# Side-chain replacements in a minibinder against LptC

The site on LptC, a periplasmic lipopolysaccharide transport protein from Nitrosomonadaceae, posed a mixed chemical problem. Its strands offered backbone groups for hydrogen bonding, alongside hydrophobic side chains that favor burial and charged ones that favor water. A 65-residue minibinder had to accommodate all three.

Target sequence: MLTFFMDKTGIQSPSSEKNSKNSNSDKNFDYVIENFSTISVNHSSKAHYLISAEKMLRYTGDDATYLDQASLIDTTPGKSLMRVRADQAKLSGNNNDVLLNGNVVVLRPDENGNEMTMTTSFLHILPNDEIARTDKPVTITEKNTTINTTGIEIDDRNRITTLLSRVKVIHEKIR

Starting binder: MERYEADLDPDEDEDGEGNATMTVKSEGDGYQVSIESDNPDLEYDAETLAEVLEAAASVLNRMFN

Predicted structure:
Amino acid sequence: MLTFFMDKTGIQSPSSEKNSKNSNSDKNFDYVIENFSTISVNHSSKAHYLISAEKMLRYTGDDATYLDQASLIDTTPGKSLMRVRADQAKLSGNNNDVLLNGNVVVLRPDENGNEMTMTTSFLHILPNDEIARTDKPVTITEKNTTINTTGIEIDDRNRITTLLSRVKVIHEKIR
Amino acid sequence: MERYEADLDPDEDEDGEGNATMTVKSEGDGYQVSIESDNPDLEYDAETLAEVLEAAASVLNRMFN
């Protein structure tokens, strides 16, 4: 859960001091941060995340945070690393919605150190519901197995994963 | 090396959307897998379906559940 993300990080790192307000568009920037990084700690789940992006943008009158080339790494003590990246991320102002768009990749190591990978064009994470889902094509790969589906819903709270339609599986069994 | 392949919605071009769903739920030390389909015309033998379902459910359970 990312409820305290913005409160724990404060405002921004001034290492790339560029406080520009763009008044030439329909949306006015409050500011842009380049090479953004923050650490998020969720008090309810004790989850620890390192969130980074090449750019972080805030617009006047918009409570959402926009990230370019976003990366999220689950650094929770005692858990295997899970890494997520996307071309763009939008974090809602109330932290109830995380929208990942463009070349979305989720990586998790298996017990042998090989990575299991999920790719899609869009992923909607609902932290309060502990759900991640998309209605777009998804490919999941492991060394010997490839899974394709259109749509997936991952319910972490109930430990249920559902492949929604057009499921195809290829598996190589090694003897 | 043996290769198994199954497409649970093979005729999706015939007016129907693919509607087979696959669900994996983690329970205790293992997991349950189920498939629901309105078009159960699967042309794979039992060994192929068993290998495919076991492999997919194992990956999904280890990655997400």
């Amino acid at each position: 859960m990312l409820t305290f993300f913005m409160d724990k990080t404060g405002i921004q790192s001034p290492s790339s001091e560029k406080n520009s307000k763009n008044s030439n568009s329909d949306k006015n920037f409050d500011y842009v941060i380049e090479n953004f990084s923050t650490i998020s700690v969720n008090h309810s789940s004790k989850a620890h995340y390192l969130i980074s992006a090449e750019k972080m943008l805030r617009y006047t009158g918009d409570d959402a945070t926009y990230l370019d080339q976003a990366s999220l790494i689950d650094t929770t003590p005692g858990k295997s690393l899970m890494r997520v990246r996307a071309d763009q991320a939008k974090l809602s102002g109330n932290n109830n919605d995380v929208l990942l768009n463009g070349n979305v990749v989720v990586l998790r190591p298996d017990e042998n150190g090989n990575e299991m990978t999920m790719t899609t064009s869009f992923l909607h994470i609902l932290p309060n519901d502990e759900i991640a889902r998309t209605d777009k094509p998804v490919t999941i790969t492991e060394k010997n197995t490839t899974i394709n589906t259109t749509g997936i819903e991952i319910d972490d709270r109930n430990r249920i994963t559902t492949l929604l339609s057009r499921v195809k599986v290829i598996h190589e069994k090694i003897r | 090396m043996e290769r198994y392949e199954a497409d649970l919605d093979p005729d999706e071009d015939e007016d129907g959307e693919g509607n087979a769903t696959m669900t994996v739920k983690s329970e205790g030390d293992g997991y349950q897998v189920s498939i629901e389909s309105d078009n159960p015309d699967l042309e794979y033998d039992a060994e192929t379906l068993a290998e495919v379902l076991e492999a997919a459910a194992s990956v999904l359970n280890r990655m997400f559940n």

All structures and changes in binding described here were computed, and none was measured. Each trial was built on, and compared with, the working design, the best one found up to that point.

## The first strand, its adjoining loop and the second helix

Trial 1 made the replacement D9E, and predicted binding was weaker. Like the aspartate before it, binder Glu9 lay against target Arg166 and hydrogen-bonded to its backbone. The unchanged contacts did not explain the loss, although a longer, more flexible side chain may cost more to hold in place. Asp9 was retained.

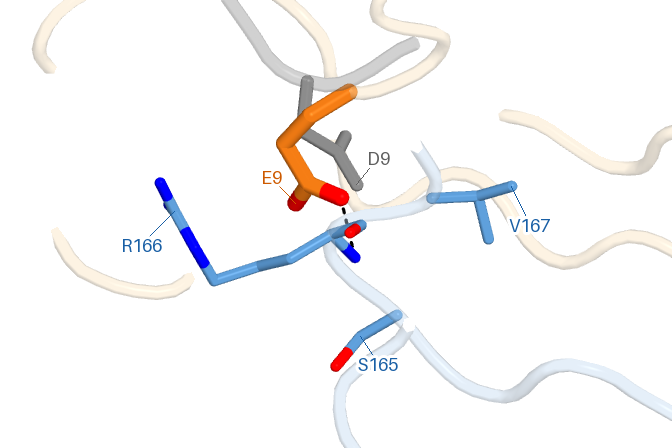
D9E is shown with target Ser165, Arg166 and Val167, with the old side chain gray, the new one orange and target residues blue. Only one of the repeated predictions is pictured each time, with dashes for its possible hydrogen bonds; the text follows the consensus of the predictions, so the two can differ.

In trial 2, M1F with E51S gave a poorer predicted binder and was not kept. At the binder's N-terminus, Phe1 still touched target Ile174 but no longer Glu172. In its second helix, Ser51 gave up the glutamate's salt bridge to target Lys173 and only grazed His171. Either replacement could have been responsible.

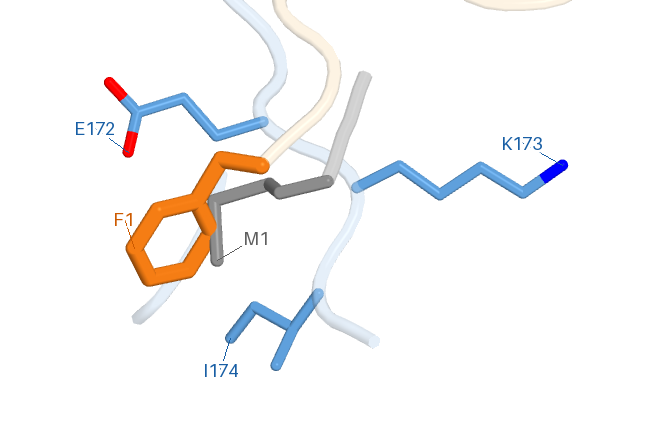
M1F is shown with target Glu172, Lys173 and Ile174.

E12A, in trial 3, was predicted to be advantageous. Binder Glu12 had formed a salt bridge from its loop to target Arg166, whereas alanine made only slight contact. Exposed ion pairs often contribute little because water competes for both partners, and removing a charge from this acidic loop may have eased internal repulsion. Ala12 entered the working design.

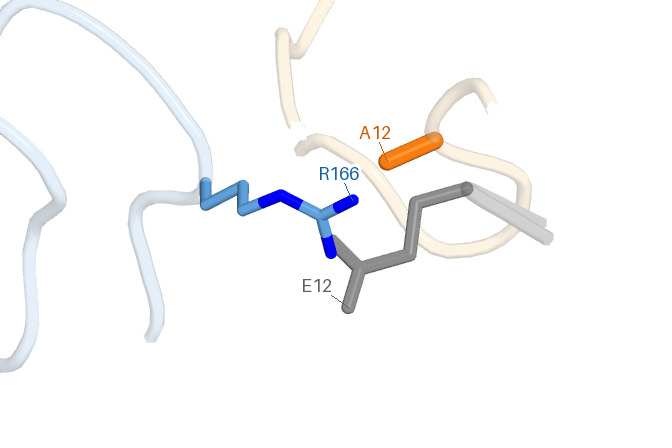
E12A is shown with target Arg166.

Trial 4 combined E51V and N61H in the second helix, and the pair came out ahead in the prediction. Val51 exchanged the salt bridge to target Lys173 for a glancing contact with His171. His61 just reached target Arg159, where asparagine had had no consistent partner. Elsewhere, the backbone of binder Gly28 gained a hydrogen bond to Arg159, and binder Leu60 met target Thr161. The binder may have settled differently, but neither replacement could be credited alone. Both were carried forward.

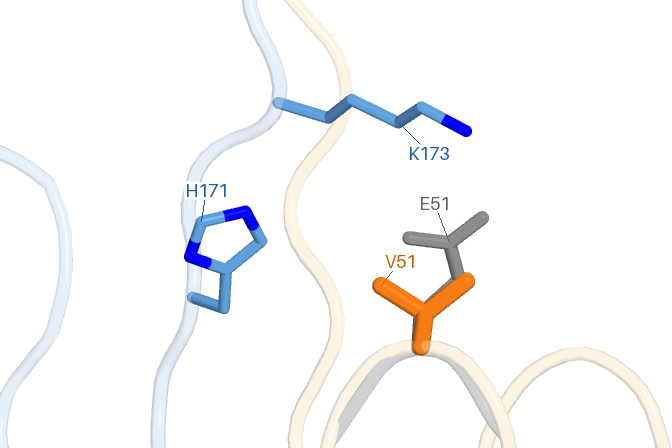
E51V is shown with target His171 and Lys173.

Trial 5 introduced E5K and A20K, and predicted binding weakened. On the first strand, Lys5 kept the contact with target Ile170 but lost the salt bridge to Lys168. Loop residue Lys20, like alanine, only skimmed the target around Leu164 to Val167. Added positive charge near target Lys168 and Arg166 may have been unfavorable, despite a new salt bridge from binder Arg3 to target Glu172. Both replacements were dropped.

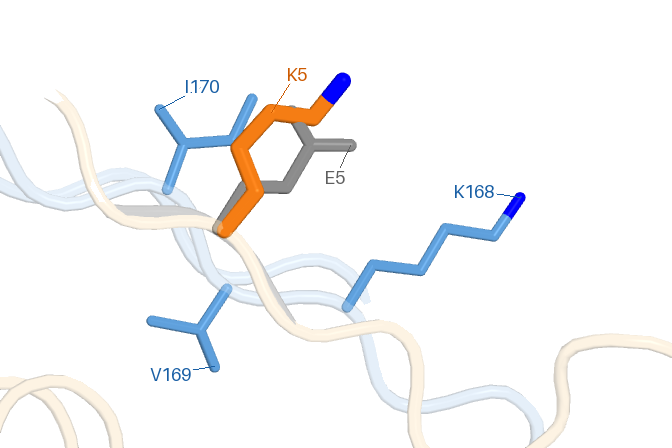
E5K is shown with target Lys168, Val169 and Ile170.

## The hydrophobic face and the strand edges

With A20G and V59F, trial 6 produced a better predicted binder. Gly20 kept alanine's faint contacts along target Leu163 to Val167. In the helix, Phe59 retained valine's contacts with target Glu142, Thr145 and Ile147 and extended to Met116, Ile140 and Thr141, while binder Phe64 gained target Ile152. The ring could have covered more hydrophobic surface, or glycine could have relaxed the loop, and this trial did not separate the two. The working design took both.

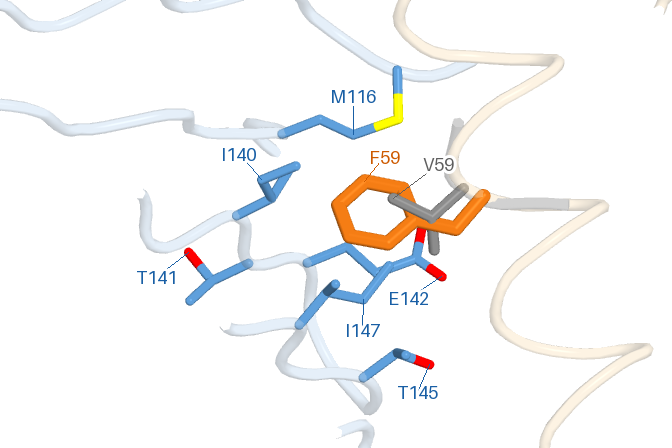
V59F is shown with target Met116, Ile140, Thr141, Glu142, Thr145 and Ile147.

In trial 7, V52A came out behind in the prediction. The smaller helix residue still touched target Val169, but binder Asp7 lost contact with target Lys168, as did binder Arg62 with target Met116. Removing two methyl groups may have loosened the fit a little. Val52 stayed.

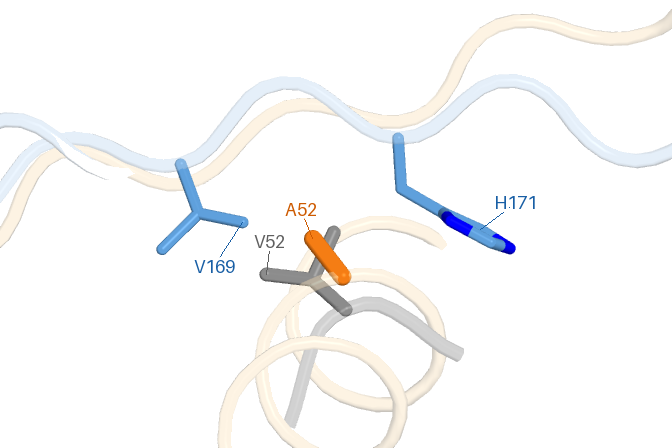
V52A is shown with target Val169 and His171.

Trial 8 paired Y4S with D7W on the first strand and was predicted to be severely damaging. Ser4 preserved the backbone hydrogen bond to target His171 but lost the ring's contact with Lys173. Trp7 lay against target Arg166 as well as Lys168, and binder Asp9 no longer rested on Arg166. Loss of the tyrosine, loss of an acid beside basic residues, or crowding by tryptophan could each have contributed. Neither replacement was kept.

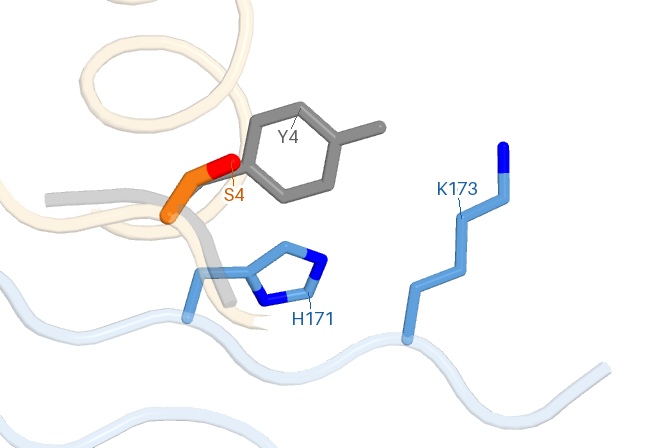
Y4S is shown with target His171 and Lys173.

M1N, in trial 9, was predicted to be tolerated, with no clear change. Asn1 touched target Ile174 and lost Glu172, as Phe1 had, which suggested that the terminal contact with Glu172 mattered little. The working design retained Met1.

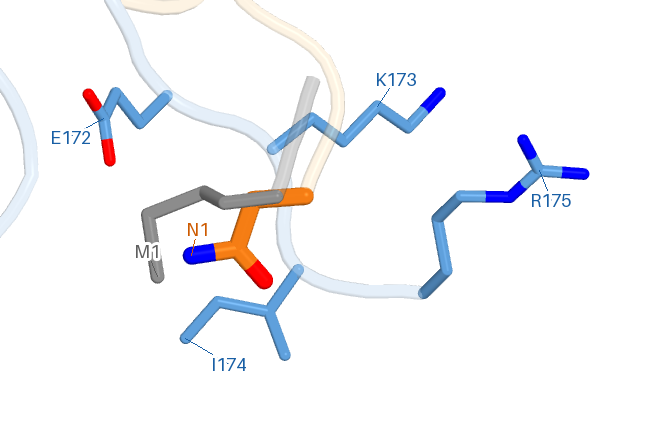
M1N is shown with target Glu172, Lys173, Ile174 and Arg175.

Trial 10 applied Q32T and F59V, leaving predicted binding about the same. Position 32, on the binder's third strand, had no persistent target contact before or after. Restoring Val59 gave up target Met116, Ile140 and Thr141. Unless Thr32 compensated, the ring's wider reach was worth little, which pointed indirectly to Gly20 in the gain of trial 6. The working design was unchanged.

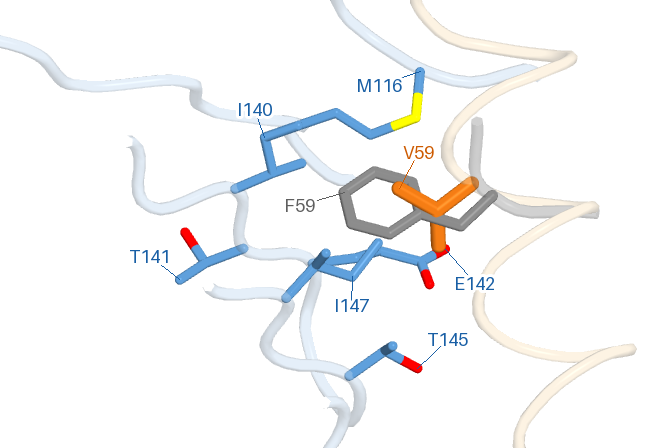
F59V is shown with target Met116, Ile140, Thr141, Glu142, Thr145 and Ile147.

S26K and A56L together made trial 11 a much poorer predicted binder. On the second strand, Lys26 kept serine's backbone pairing and contact with target Arg159, but brought like charges together. In the helix, Leu56 touched target Ile147 instead of Val169. Binder Gly28 lost its hydrogen bond to Arg159, and binder Ala12 drew away from target Arg166. Repulsion or extra bulk under the helix may have shifted the binder, and both replacements were discarded.

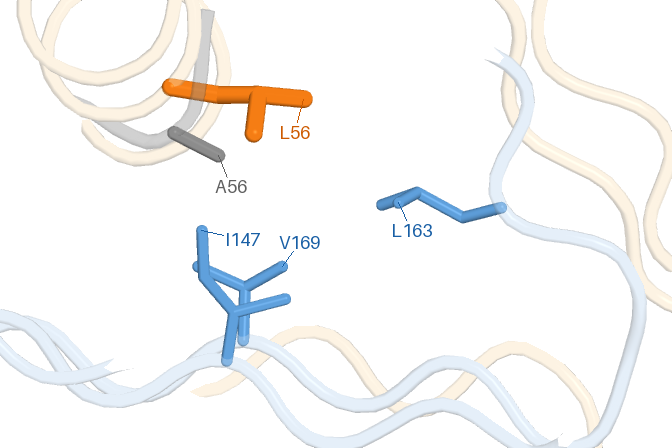
A56L is shown with target Ile147, Leu163 and Val169.

Trial 12, G30D with V52A, came out level in the prediction and was not adopted. Neither glycine nor aspartate at position 30, on the third strand, engaged the target consistently. Ala52 still met target Val169, and the same contacts with Lys168 and Met116 disappeared as in trial 7. The contacts did not explain the different outcome.

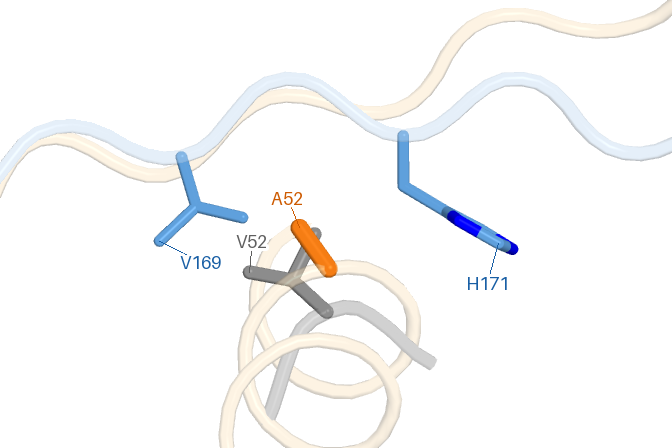
V52A is shown with target Val169 and His171.

In trial 13, V52A with F59V was predicted to be tolerated, without gain. Ala52 maintained contact with target Val169, and Val59 covered only Glu142, Thr145 and Ile147. Shrinking both helix residues at no evident cost suggested that the penalty for Ala52 depended on context and that Phe59 was not essential. The working design kept Val52 and Phe59.

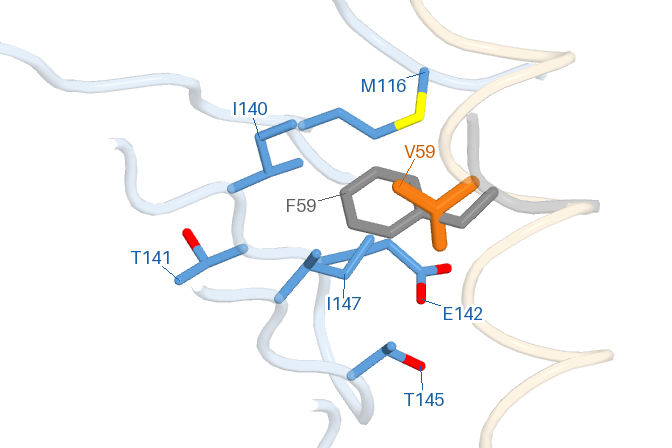
F59V is shown with target Met116, Ile140, Thr141, Glu142, Thr145 and Ile147.

Trial 14 brought in G20I and F59Y, and predicted binding was far weaker. Ile20 remained at the fringe of the interface. Tyr59 hydrogen-bonded to the backbone of target Thr117 and Thr141 but lost Thr145, while binder Phe64 lost target Ile140. The new bonds may not have repaid the cost of burying a hydroxyl, or branched isoleucine may have strained the loop. Neither replacement was carried forward.

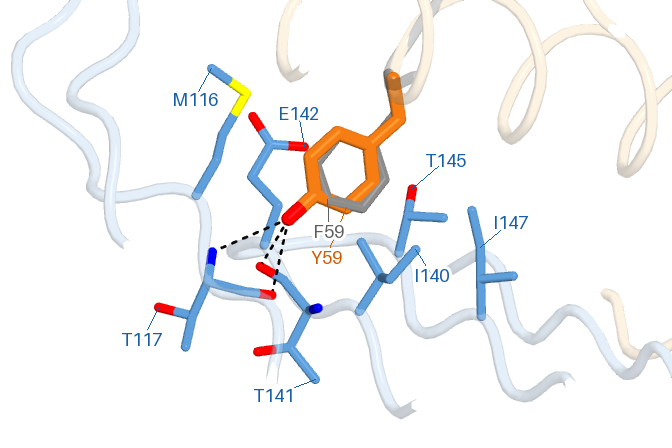
F59Y is shown with target Met116, Thr117, Ile140, Thr141, Glu142, Thr145 and Ile147.

L8A with M63F, in trial 15, fell far behind in the prediction and was set aside. No reliable bound arrangement emerged, so new contacts could not be assigned. Binder Leu8 had lain against target Val167 and paired with its backbone. Met63, near the helix end, had fitted among target Val106, Met116, Thr117 and Met118, with a backbone hydrogen bond to Arg108. Truncating the leucine or exchanging flexible methionine for a rigid ring could each have removed an anchor.

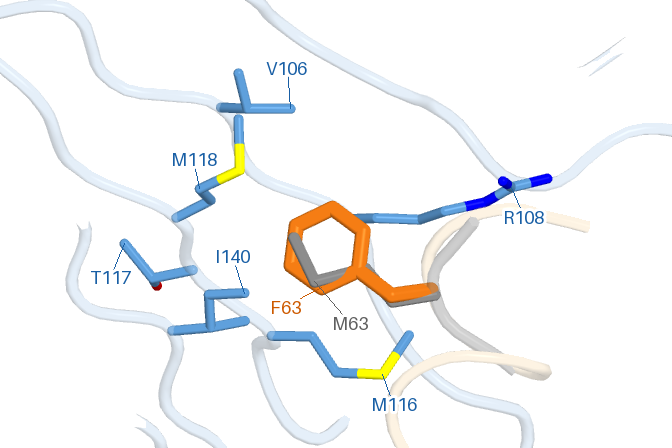
M63F is shown with target Val106, Arg108, Met116, Thr117, Met118 and Ile140.

## The target's C-terminal end and neighboring surfaces

Trial 16 combined E2H and L60K, which were predicted to be strongly damaging. His2, on the first strand, kept the backbone pairing with target Lys173 and added contact with Arg175. In the helix, Lys60 lost leucine's contacts with target Ile147 and Leu163, and binder Val52 and Ala55 parted from target Val169 and His171, respectively. A charge on this hydrophobic face was the likelier cause, though it was not tested alone. Glu2 and Leu60 remained.

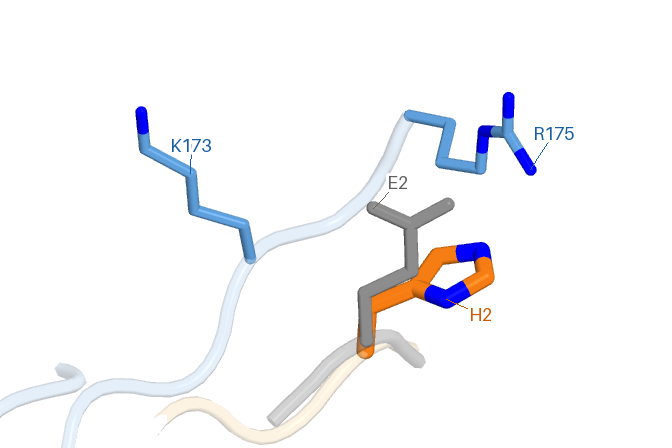
E2H is shown with target Lys173 and Arg175.

For E2Y and D7A, in trial 17, predicted binding was weaker. Tyr2 maintained the backbone pairing with target Lys173 and reached Arg175, while Ala7 still touched target Lys168. No contact was lost, but removing two acids near basic target residues may have reduced longer-range attraction. The pair was not retained.

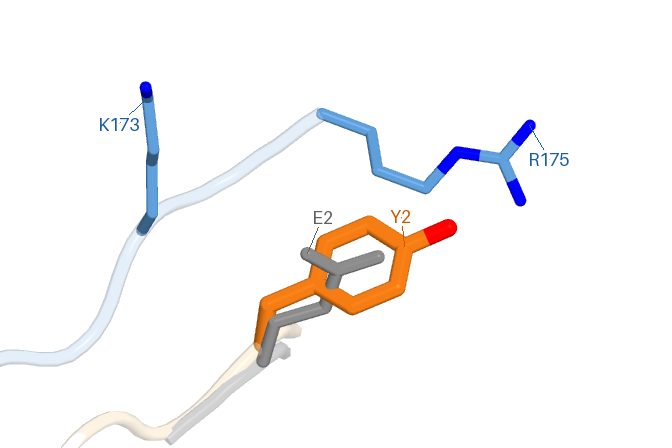
E2Y is shown with target Lys173 and Arg175.

## The complex and the preferences of the site

The best design overall came from trial 6 and carried E12A, A20G, E51V, V59F and N61H. It was a far better predicted binder than the starting design, and its interface was modelled with confidence.

Final binder: MERYEADLDPDADEDGEGNGTMTVKSEGDGYQVSIESDNPDLEYDAETLAVVLEAAASFLHRMFN

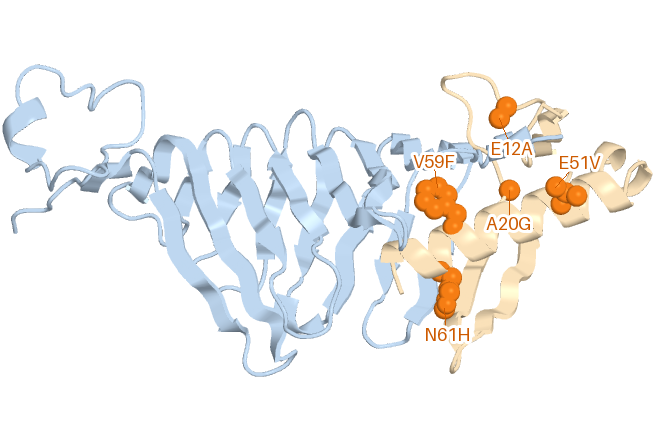
The whole final complex is shown with the target pale blue, the binder pale orange and side chains that differ from the start as orange spheres.

The predictions favored a binder that paired with two target strands. Binder residues 2, 4, 6 and 8 bonded through their backbones to target Lys173, His171, Val169 and Val167, and residues 22, 24 and 26 to target Leu163, Thr161 and Arg159. Between these strands, the preferred designs covered the hydrophobic face with binder Leu8, Met22, Leu60, Met63 and Phe64, and kept Tyr4 against target Lys173. Position 56 was best left as alanine, position 52 leaned toward valine, and position 59 accepted either phenylalanine or valine.

At the margins, the predictions favored aspartate over glutamate at binder position 9, alanine at 12, glycine at 20, and valine at 51 together with histidine at 61. Acids at 2, 5 and 7, near basic target residues, appeared worth keeping, whereas the salt bridges from 12 and 51 were dispensable. The changes to avoid, all inferred from paired replacements, were lysine at 60 or beside the target's basic residues, added bulk at 20 or 56, tyrosine at 59, phenylalanine at 63, and truncation of Tyr4 or Leu8.